Scientist: The target is large ribosomal subunit protein bL21 from Acidobacteriota: MTDYAIVQHGGKQYRVSPGDELNVERTERDLKAGDPLTFDHVMLISQGDDLRVGMPVVEGALVKTQVVNAHRGEKIIVFKKKRRKGYKRTQGHRQDYYRVRVESIEA

The starting nanobody, numbered sequentially rather than by an antibody scheme, is: QLQLVESGGGLVQAGGSMRLSCAASGFSSNYVGGWHRQAPGKQRELVAKIFGRRTDYDDSVKGRFTISRDNTKNTVYLQMNSLKVEDTAVYYCAAMWIVDDRINMYWGQGTQVTVSS

The two are predicted to dock like this:
């Protein structure tokens, strides 16, 4: 079993393991490649056979990451087709996020 | 259908005891049960949690409060002994339910506990 944590960051939950790269929402602050980004709302940690759960957070737990880059995400195209035939609507929007590499789960 | 209902709050003299109950409807027995409290002008804080046989307490209540669970009634309890005026707060039952790697928090409506000197 791979060690992992479930963290709350911004409006989303992420399942993360050391060595992962993932895109996370920018909560604020101008971070650059190489800067640390720490998740401090760790809700669940699975390490070996040990499962620790919070209420809502595991006290004292952190997930440390390093920013790989900061970029705008690809546009997310949402198709909506109303009940009547022939109606199509394409909606694009852009979300800002950091690409991070997970370094460690510390508890 | 999912519902947490607190009971047992009220007025008590310092040094006294009180037991809070949280009836959980619609939950299986596999959830993290907890009690939080919020005093006037302060942020809500965790008081105690229980998952299976494991319990954890805030340092301010260790030795005075006991969280327990009756799975046949699907009810979580908080026994509060040696109450102090600073324990005055609204107490909230909470349940943390994990489904498909998603974590959902559920809250009760709260019950007032007032400790008079």
């Amino acid at each position: 079993m791979t060690d992992y944590a479930i963290v709350q960051h911004g409006g989303k939950q992420y399942r993360v393991s050391p060595g992962d790269e993932l895109n996370v929402e920018r909560t604020e602050r101008d971070l650059k490649a190489g800067d640390p980004l720490t998740f401090d709302h760790v809700m669940l940690i699975s390490q070996g056979d040990d499962l620790r759960v919070g209420m809502p957070v595991v006290e004292g737990a952190l997930v440390k990451t390093q920013v790989v880059n900061a970029h705008r995400g690809e546009k997310i195209i949402v198709f909506k087709k109303k009940r009547r035939k022939g109606y199509k609507r394409t909606q694009g929007h852009r979300q800002d996020y950091y690409r991070v590499r997970v370094e460690s789960i510390e508890a | 259908q999912l519902q947490l209902v607190e009971s047992g709050g009220g007025l008590v003299q310092a040094g006294g005891s009180m037991r809070l109950s949280c009836a959980a409807s619609g939950f299986s027995s596999n959830y993290v049960g907890g009690w939080h409290r919020q005093a006037p002008g302060k942020q809500r804080e965790l008081v105690a949690k229980i998952f299976g046989r494991r319990t954890d307490y805030d340092d301010s209540v260790k030795g005075r409060f006991t969280i327990s669970r009756d799975n046949t009634k699907n009810t979580v309890y908080l026994q509060m002994n040696s109450l102090k005026v600073e324990d005055t707060a609204v107490y909230y039952c909470a349940a943390m339910w994990i489904v498909d790697d998603r974590i959902n928090m559920y809250w009760g409506q709260g019950t007032q506990v007032t400790v008079s000197s």

Everything we say about structures and outcomes comes from computed predictions, not measurements.

The first variant changes the binder's Ile98 to Phe, in CDR3. How does it fare?

Colleague: It comes out about level in the prediction, so the starting design remains our baseline. Ile98 rests against target Leu44, whereas the larger ring finds no lasting partner. Nearby, binder Arg102 settles against target Gln13, and binder Asp101 stops packing against target Arg15.

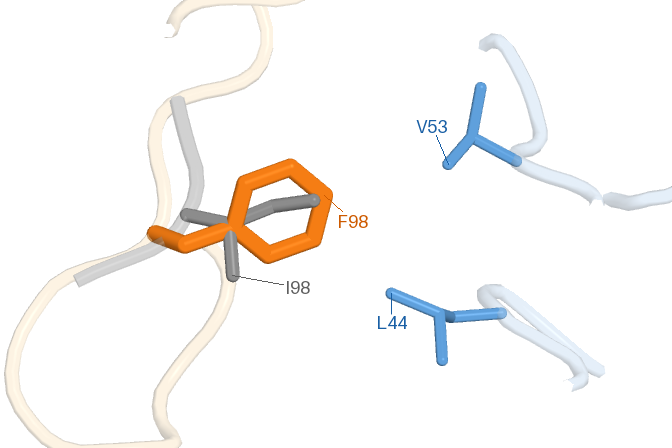
Ile98 to Phe near target Leu44 and Val53, with the old side chain gray, the new one orange and target residues blue. Dashes in these pictures mark polar contacts in a single prediction; some don't hold up in repeat predictions, and the text doesn't count them.

Scientist: What about Met96 to Gln with Asp101 to Gly, both in CDR3?

Colleague: That pair falls far behind in the prediction, with no reliable placement on the target. Met96 covers target Val53 through Pro56, and Asp101 forms a salt bridge with target Arg15. Putting a polar amide on that nonpolar stretch or removing the charge pair could each be costly.

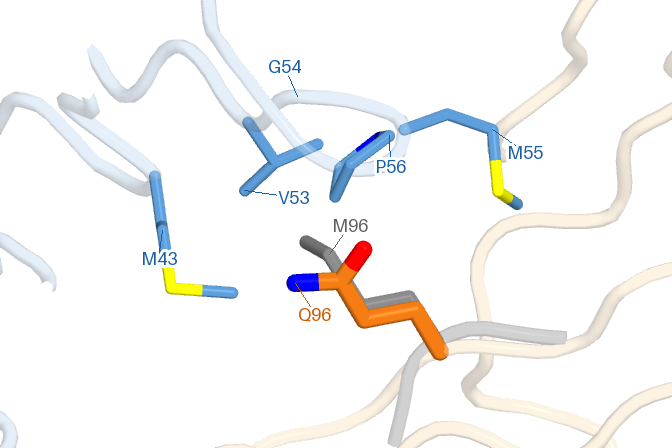
Met96 to Gln, overlaid on the earlier design's pose, with target Met43 and Val53 through Pro56.

Scientist: Suppose we combine Gly52 to Arg in CDR2 with Met96 to Ala, Ile98 to Phe and Ile103 to Tyr in CDR3.

Colleague: This variant outperforms in silico and becomes the baseline. Ile103 lay against target Ile6 and Met43, with a backbone hydrogen bond to Gln13. Tyr103 keeps the Met43 and Gln13 contacts, reaches target Val53, Gly54 and Pro56, and hydrogen bonds to the backbone of the last two. Ala96 only grazes the stretch that methionine covered, perhaps leaving room for the ring.

Phe98 now meets target Leu44, Leu51 and Val53. Binder Arg52 brushes target Leu51, while binder Arg54 loses its hydrogen bond there. This variant alone can't tell us which replacement matters.

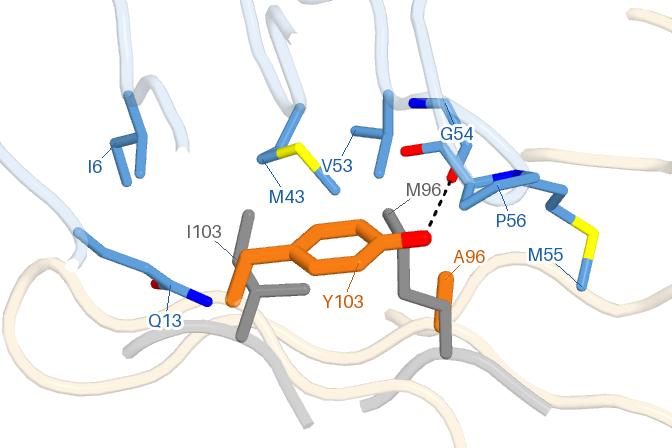
Ile103 to Tyr and Met96 to Ala, with target Ile6, Gln13, Met43 and Val53 through Pro56.

Scientist: And if we revert only Tyr103 to Ile?

Colleague: That is predicted to destabilize the complex. Isoleucine retains the backbone bond to target Gln13 and touches Met43 and Leu44, but gives up Val53, Gly54 and Pro56. Binder Phe98 also shifts from target Leu51 to Ile6. So tyrosine matters in this background, probably because it spans from the target's strands to its loop.

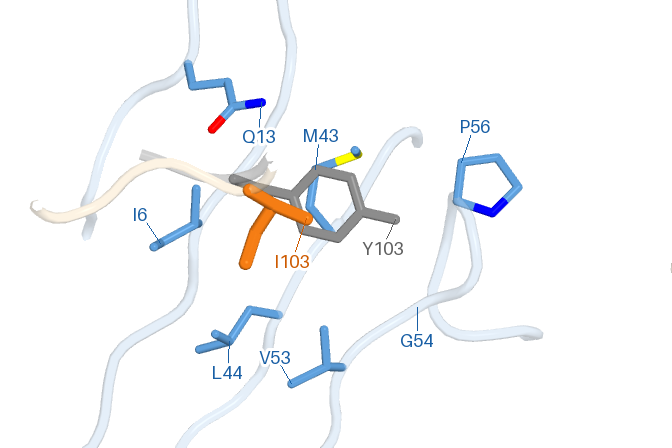
Tyr103 to Ile, with target Gln13, Met43, Leu44, Gly54 and Pro56.

Scientist: What if the binder's Arg52 to Gly accompanies Tyr103 to Ile?

Colleague: It also comes out behind in the prediction. Binder positions 98 and 103 change contacts as before, and the light touch of Arg52 on target Leu51 disappears. The setback is of similar size, suggesting that the arginine contributes little here.

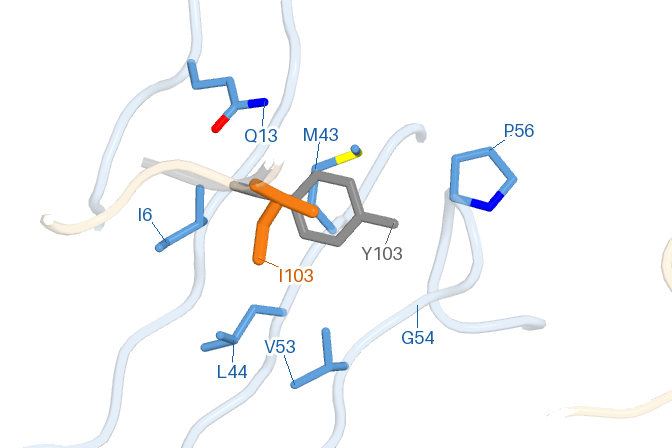
Tyr103 to Ile among target Ile6, Gln13, Met43, Leu44 and Val53.

Scientist: How about Val32 to Leu in CDR1, Phe51 to Val in CDR2, and Asp101 to Trp with Tyr103 to Asn in CDR3?

Colleague: It underperforms severely in silico, and its position on the target is uncertain. In the baseline, Val32 touches target Val53 and Met55, and Phe51 covers target Leu51 and Val53. Both nonpolar side chains are reshaped as the salt bridge and tyrosine ring are removed, so I can't single out a cause.

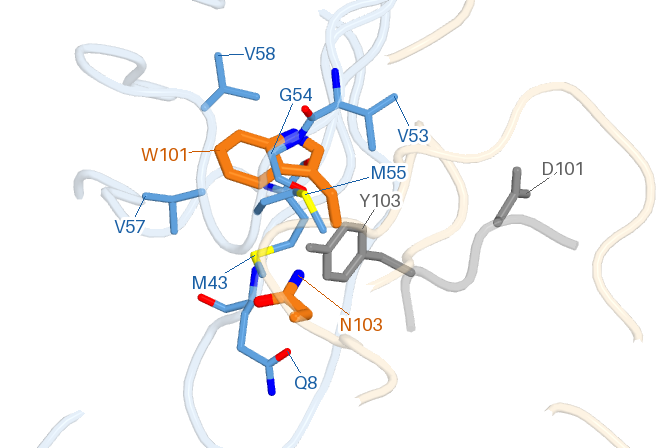
Tyr103 to Asn and Asp101 to Trp, overlaid on the earlier design's pose, with target Gln8, Met43, Val53 and Met55.

Scientist: Within CDR3, what happens with Ala96 to Met, Phe98 to Leu, Asp101 to Gly and Tyr103 to Ile?

Colleague: The variant trails the baseline in the prediction. Met96 regains target Gly54, Met55 and Pro56, but Ile103 withdraws from that loop. Leu98 touches only target Ile6, and Gly101 cannot pair with target Arg15. Restoring methionine apparently doesn't make up for the combined losses.

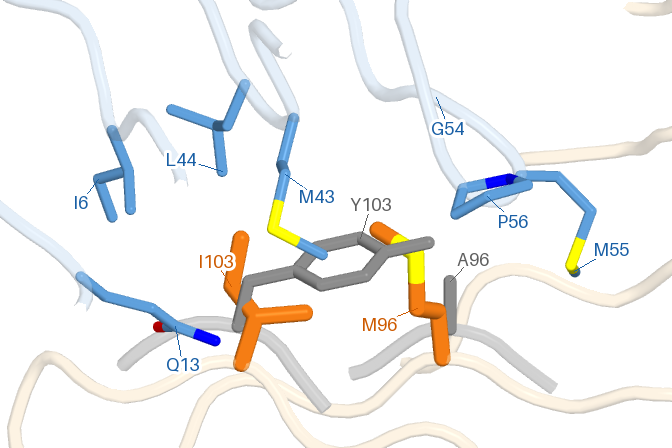
Tyr103 to Ile and Ala96 to Met, with target Ile6, Met43 and Gly54 through Pro56.

Scientist: Take Asn30 to Asp and Gly33 to Ile in CDR1, plus the binder's Arg52 to Leu and Tyr103 to Ile.

Colleague: Together they are predicted to destabilize the complex greatly, leaving no dependable arrangement to inspect. Asn30 had no lasting contact, while Gly33 skimmed target Met55 and Arg52 skimmed target Leu51. The drop exceeds that from replacing tyrosine alone, so something among the other replacements probably adds to it.

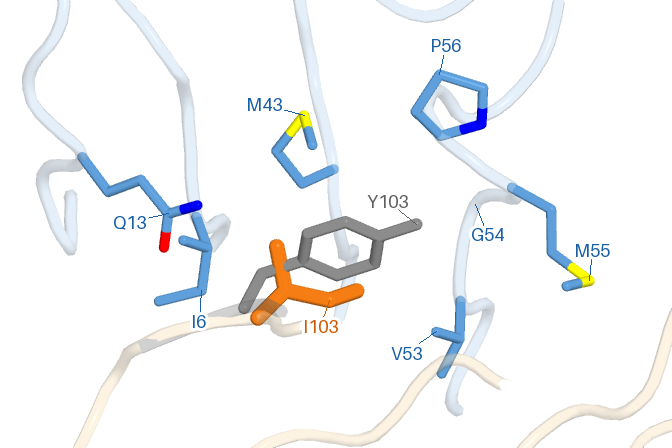
Tyr103 to Ile, with target Ile6, Gln13, Met43 and Val53 through Pro56.

Scientist: What does Ala94 to Tyr do by itself, at the base of CDR3?

Colleague: It puts the design far behind in the prediction. Ala94 sits just within reach of target Met55, and with tyrosine there, no convincing complex emerges. My inference is that the ring crowds the space for Met55 or disturbs the binder's own packing.

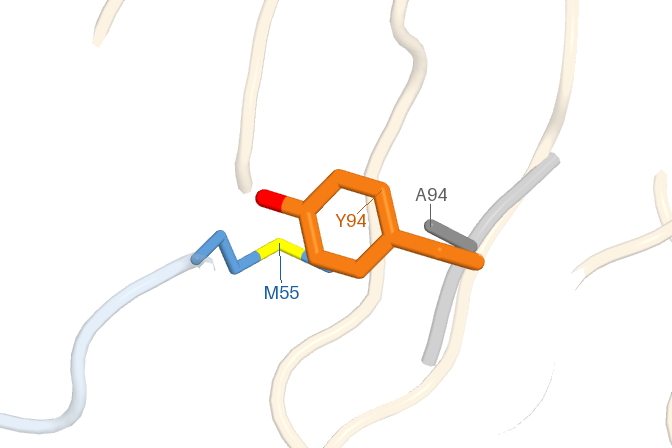
Ala94 to Tyr, overlaid on the earlier design's pose, beside target Met55.

Scientist: And the binder's Val32 to Phe, Ala95 to Asn, Phe98 to Ile and Asp101 to Ile?

Colleague: That set underperforms by a wide margin in silico. Phe32 keeps target Val53 but trades Met55 for Leu51, and Asn95 loses alanine's faint contact with Met55. Ile98 holds only target Leu44, and Ile101 touches target Arg15 without a complementary charge. Binder Phe51 also loses target Val53, and binder Tyr103 loses target Pro56, so the disturbance spreads beyond the replaced residues.

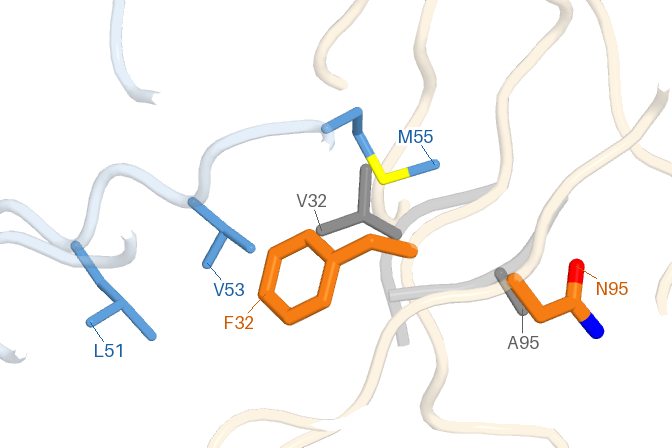
Val32 to Phe and Ala95 to Asn, with target Leu51, Val53 and Met55.

Scientist: What about just Ala95 to Leu in CDR3?

Colleague: The prediction is essentially unchanged, and alanine stays. Either residue only brushes target Met55, which suggests that the extra bulk points away from the interface.

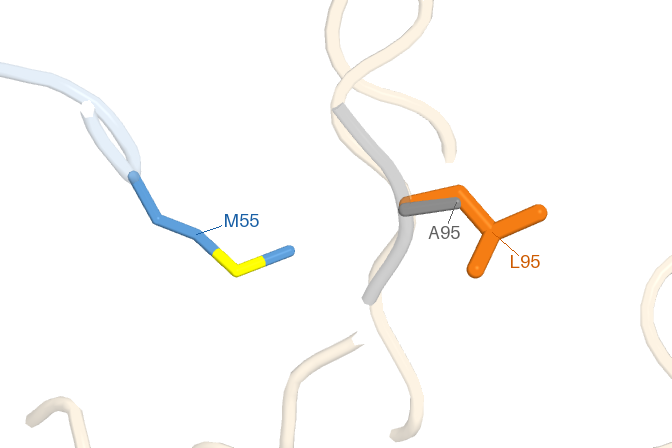
Ala95 to Leu beside target Met55.

Scientist: Now consider Arg52 to Leu, Phe98 to Leu, Asp101 to Gly and Tyr103 to Ile in the binder.

Colleague: It lands far behind in the prediction. Leu52 loses touch with the target, and Leu98 merely grazes target Ile6 where phenylalanine covered a nonpolar patch. The salt bridge to target Arg15 and tyrosine's bonds to the loop are gone too. A new contact between binder Arg102 and target Gln13 seems little compensation.

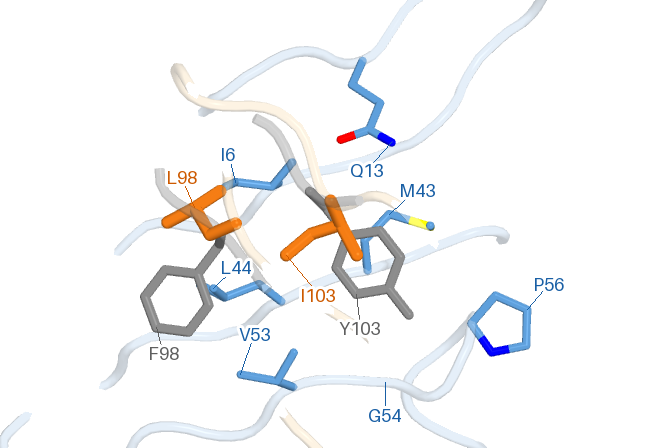
Tyr103 to Ile and Phe98 to Leu, with target Ile6, Gln13, Met43 and Leu44.

Scientist: How does Val32 to Ala fare, in CDR1?

Colleague: It is predicted to stabilize the complex and joins the baseline. Alanine touches target Val53 and Met55 just as valine does, so the contacts don't explain the gain. A smaller side chain may simply fit more comfortably against them.

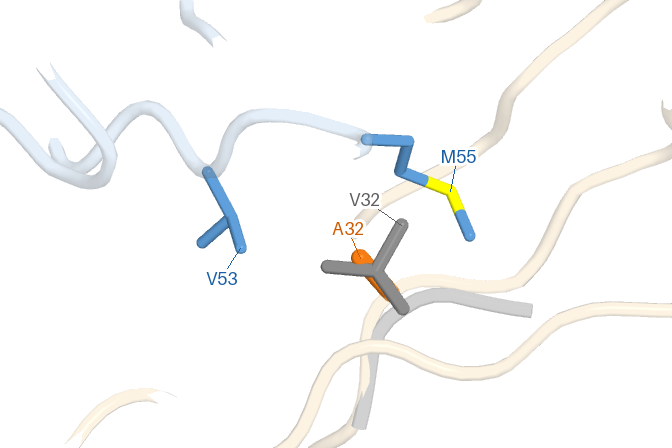
Val32 to Ala, with target Val53 and Met55.

Scientist: From there, what about the binder's Gly34 to Asp, Phe51 to Val, Arg102 to Gly and Tyr103 to Trp?

Colleague: The variant underperforms heavily in silico and cannot be placed with confidence. Gly34 lay at the edge of target Met55, an awkward neighbor for a charge, and Arg102 lightly touched target Gln13. Valine offers target Leu51 and Val53 less surface than Phe51, and tryptophan lacks tyrosine's hydroxyl. Any of these could contribute.

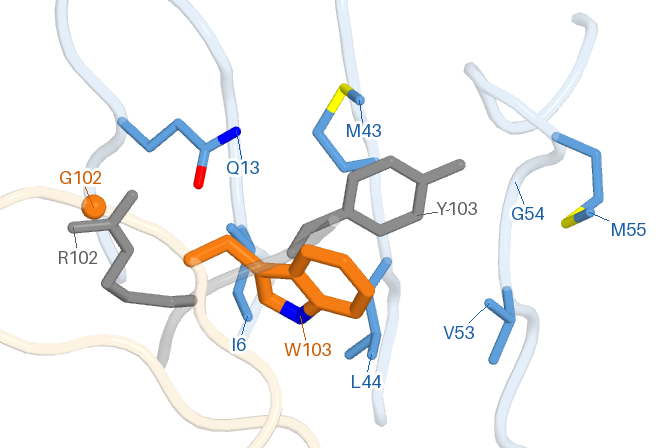
Tyr103 to Trp and Arg102 to Gly, with target Gln13, Met43 and Val53 through Met55.

Scientist: What does Lys49 to Tyr do in CDR2?

Colleague: It roughly ties in the prediction, so lysine stays. Tyr49 keeps the contact with target Met55 and adds packing and a hydrogen bond to the backbone at Val53. Around Met55, binder Leu46 and Ala94 gain contact, but Ala32 and Ala96 lose it, and framework His36 loses its hydrogen bond. The gains and losses appear to cancel.

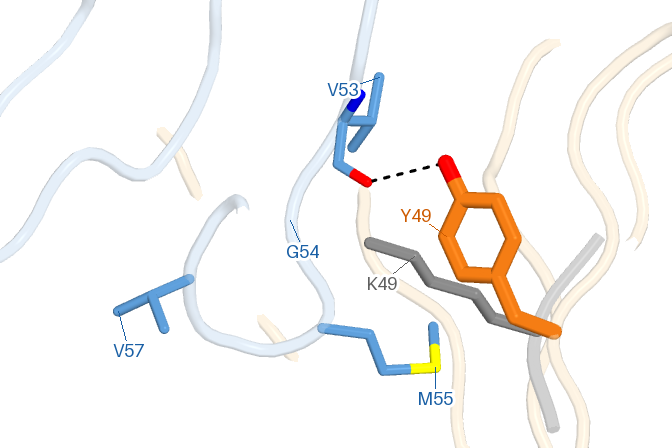
Lys49 to Tyr, with target Val53, Gly54, Met55 and Val57.

Scientist: And Asp100 to Asn with Asn104 to Asp, in CDR3?

Colleague: They make no appreciable difference in silico and aren't kept. Neither position steadily engages the target before or after, and the net charge is the same.

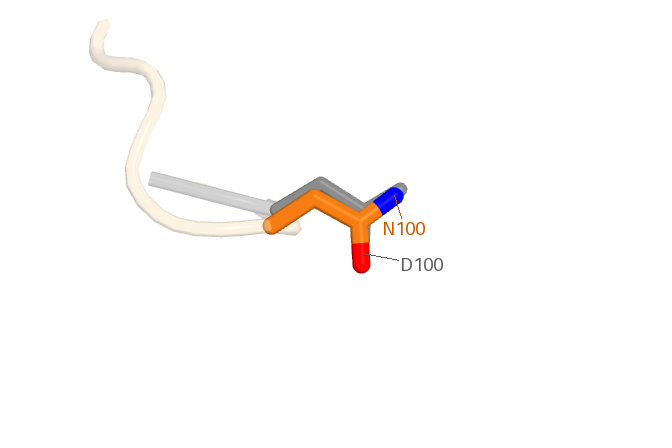
Asp100 to Asn, with no target residue near enough to draw.

Scientist: What about Gly34 to Val in CDR1 with Met105 to Phe in CDR3?

Colleague: The pair is predicted to destabilize the complex sharply, and no trustworthy pose results. Gly34 borders target Met55, and flexible Met105 lies across target Met55 and Pro56. Adding a branched side chain and a rigid ring may overfill that space, though either could be responsible.

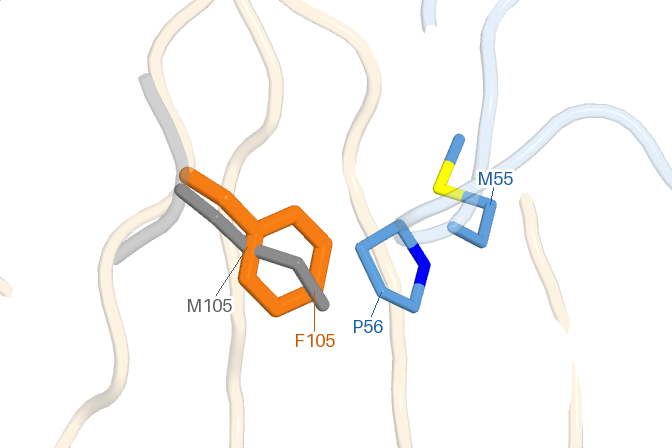
Met105 to Phe, with target Met55 and Pro56.

Scientist: Suppose the binder takes Gly33 to Tyr, Lys49 to Ile, Tyr103 to Phe and Met105 to Leu.

Colleague: That comes out behind in the prediction. Phe103 preserves the ring's packing and the backbone bond to target Gln13, but without the hydroxyl, the bonds to target Gly54 and Pro56 vanish. Tyr33 and Ile49 meet target Met55 much as their predecessors did. Binder Leu105 and Ala32 lose Met55, while framework Leu46 gains it. This fits a role for the hydroxyl without isolating it.

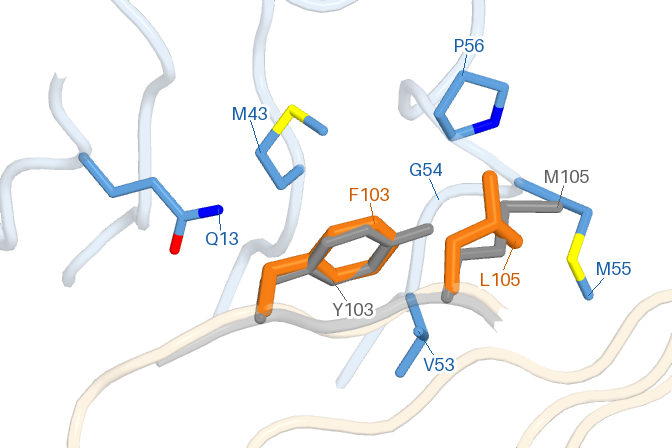
Tyr103 to Phe and Met105 to Leu, with target Gln13, Met43 and Val53 through Pro56.

Scientist: How about Trp97 to Glu with Asp100 to Asn, in CDR3?

Colleague: This pair comes out ahead in the prediction, and both replacements enter the baseline. Contacts don't account for it: neither position holds the target before or after, and binder Ala96 loses its contact with target Met55. Asp100 to Asn appeared earlier in a neutral pair, which hints at Glu97, perhaps through loop shape or charge, but doesn't settle it.

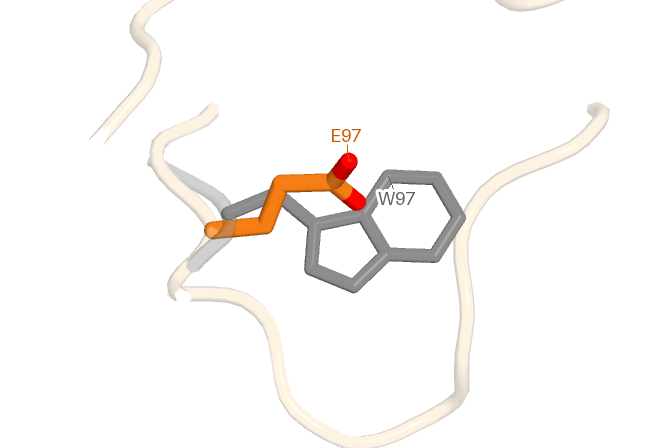
Trp97 to Glu, with no target residue near enough to draw.

Scientist: Which design is best overall?

Colleague: That baseline, which far outperforms the start in silico and has a confidently predicted interface. It carries Val32 to Ala, Gly52 to Arg, Met96 to Ala, Trp97 to Glu, Ile98 to Phe, Asp100 to Asn and Ile103 to Tyr.

Its sequence is: QLQLVESGGGLVQAGGSMRLSCAASGFSSNYAGGWHRQAPGKQRELVAKIFRRRTDYDDSVKGRFTISRDNTKNTVYLQMNSLKVEDTAVYYCAAAEFVNDRYNMYWGQGTQVTVSS

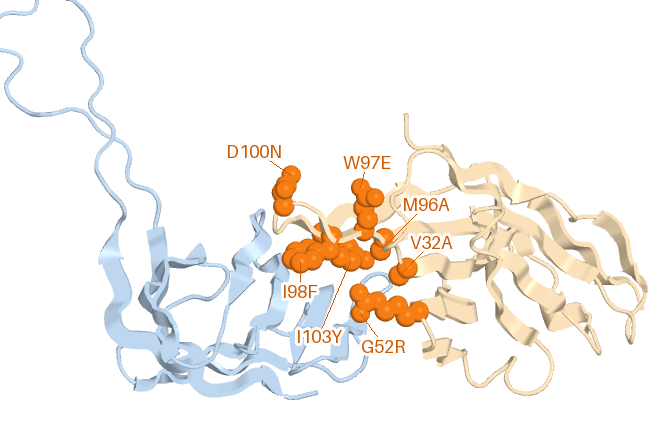
The whole final complex, with the target pale blue, the binder pale orange and side chains that differ from the start as orange spheres.

Scientist: So what does this target want from a binder?

Colleague: The predictions favor a close, largely nonpolar fit around target Val53 through Pro56. Binder Ala32, His36, Leu46, Lys49 and Met105 surround target Met55, with His36 hydrogen bonding to its backbone. The clearest preferences are a small alanine at binder position 32 and tyrosine at 103, whose ring lies against target Met43 while its hydroxyl reaches the loop's backbone.

The favored design also places Phe51 against target Leu51 and Val53, and Phe98 against target Tyr4, Ile6 and Leu44. Binder Asp101 pairs with target Arg15, and binder Arg54 with target Asp50, despite the like charge of target Arg52 nearby. These aromatic and charged residues look worth keeping, though none shows a benefit in isolation.

The predictions argue against a large ring at binder position 94 and isoleucine in place of Tyr103. With less certainty, they disfavor enlarging Gly34, replacing Met105 or removing the charge at 101. They tolerate leucine at 95 and tyrosine at 49, and suggest that CDR3 positions off the interface are worth varying too.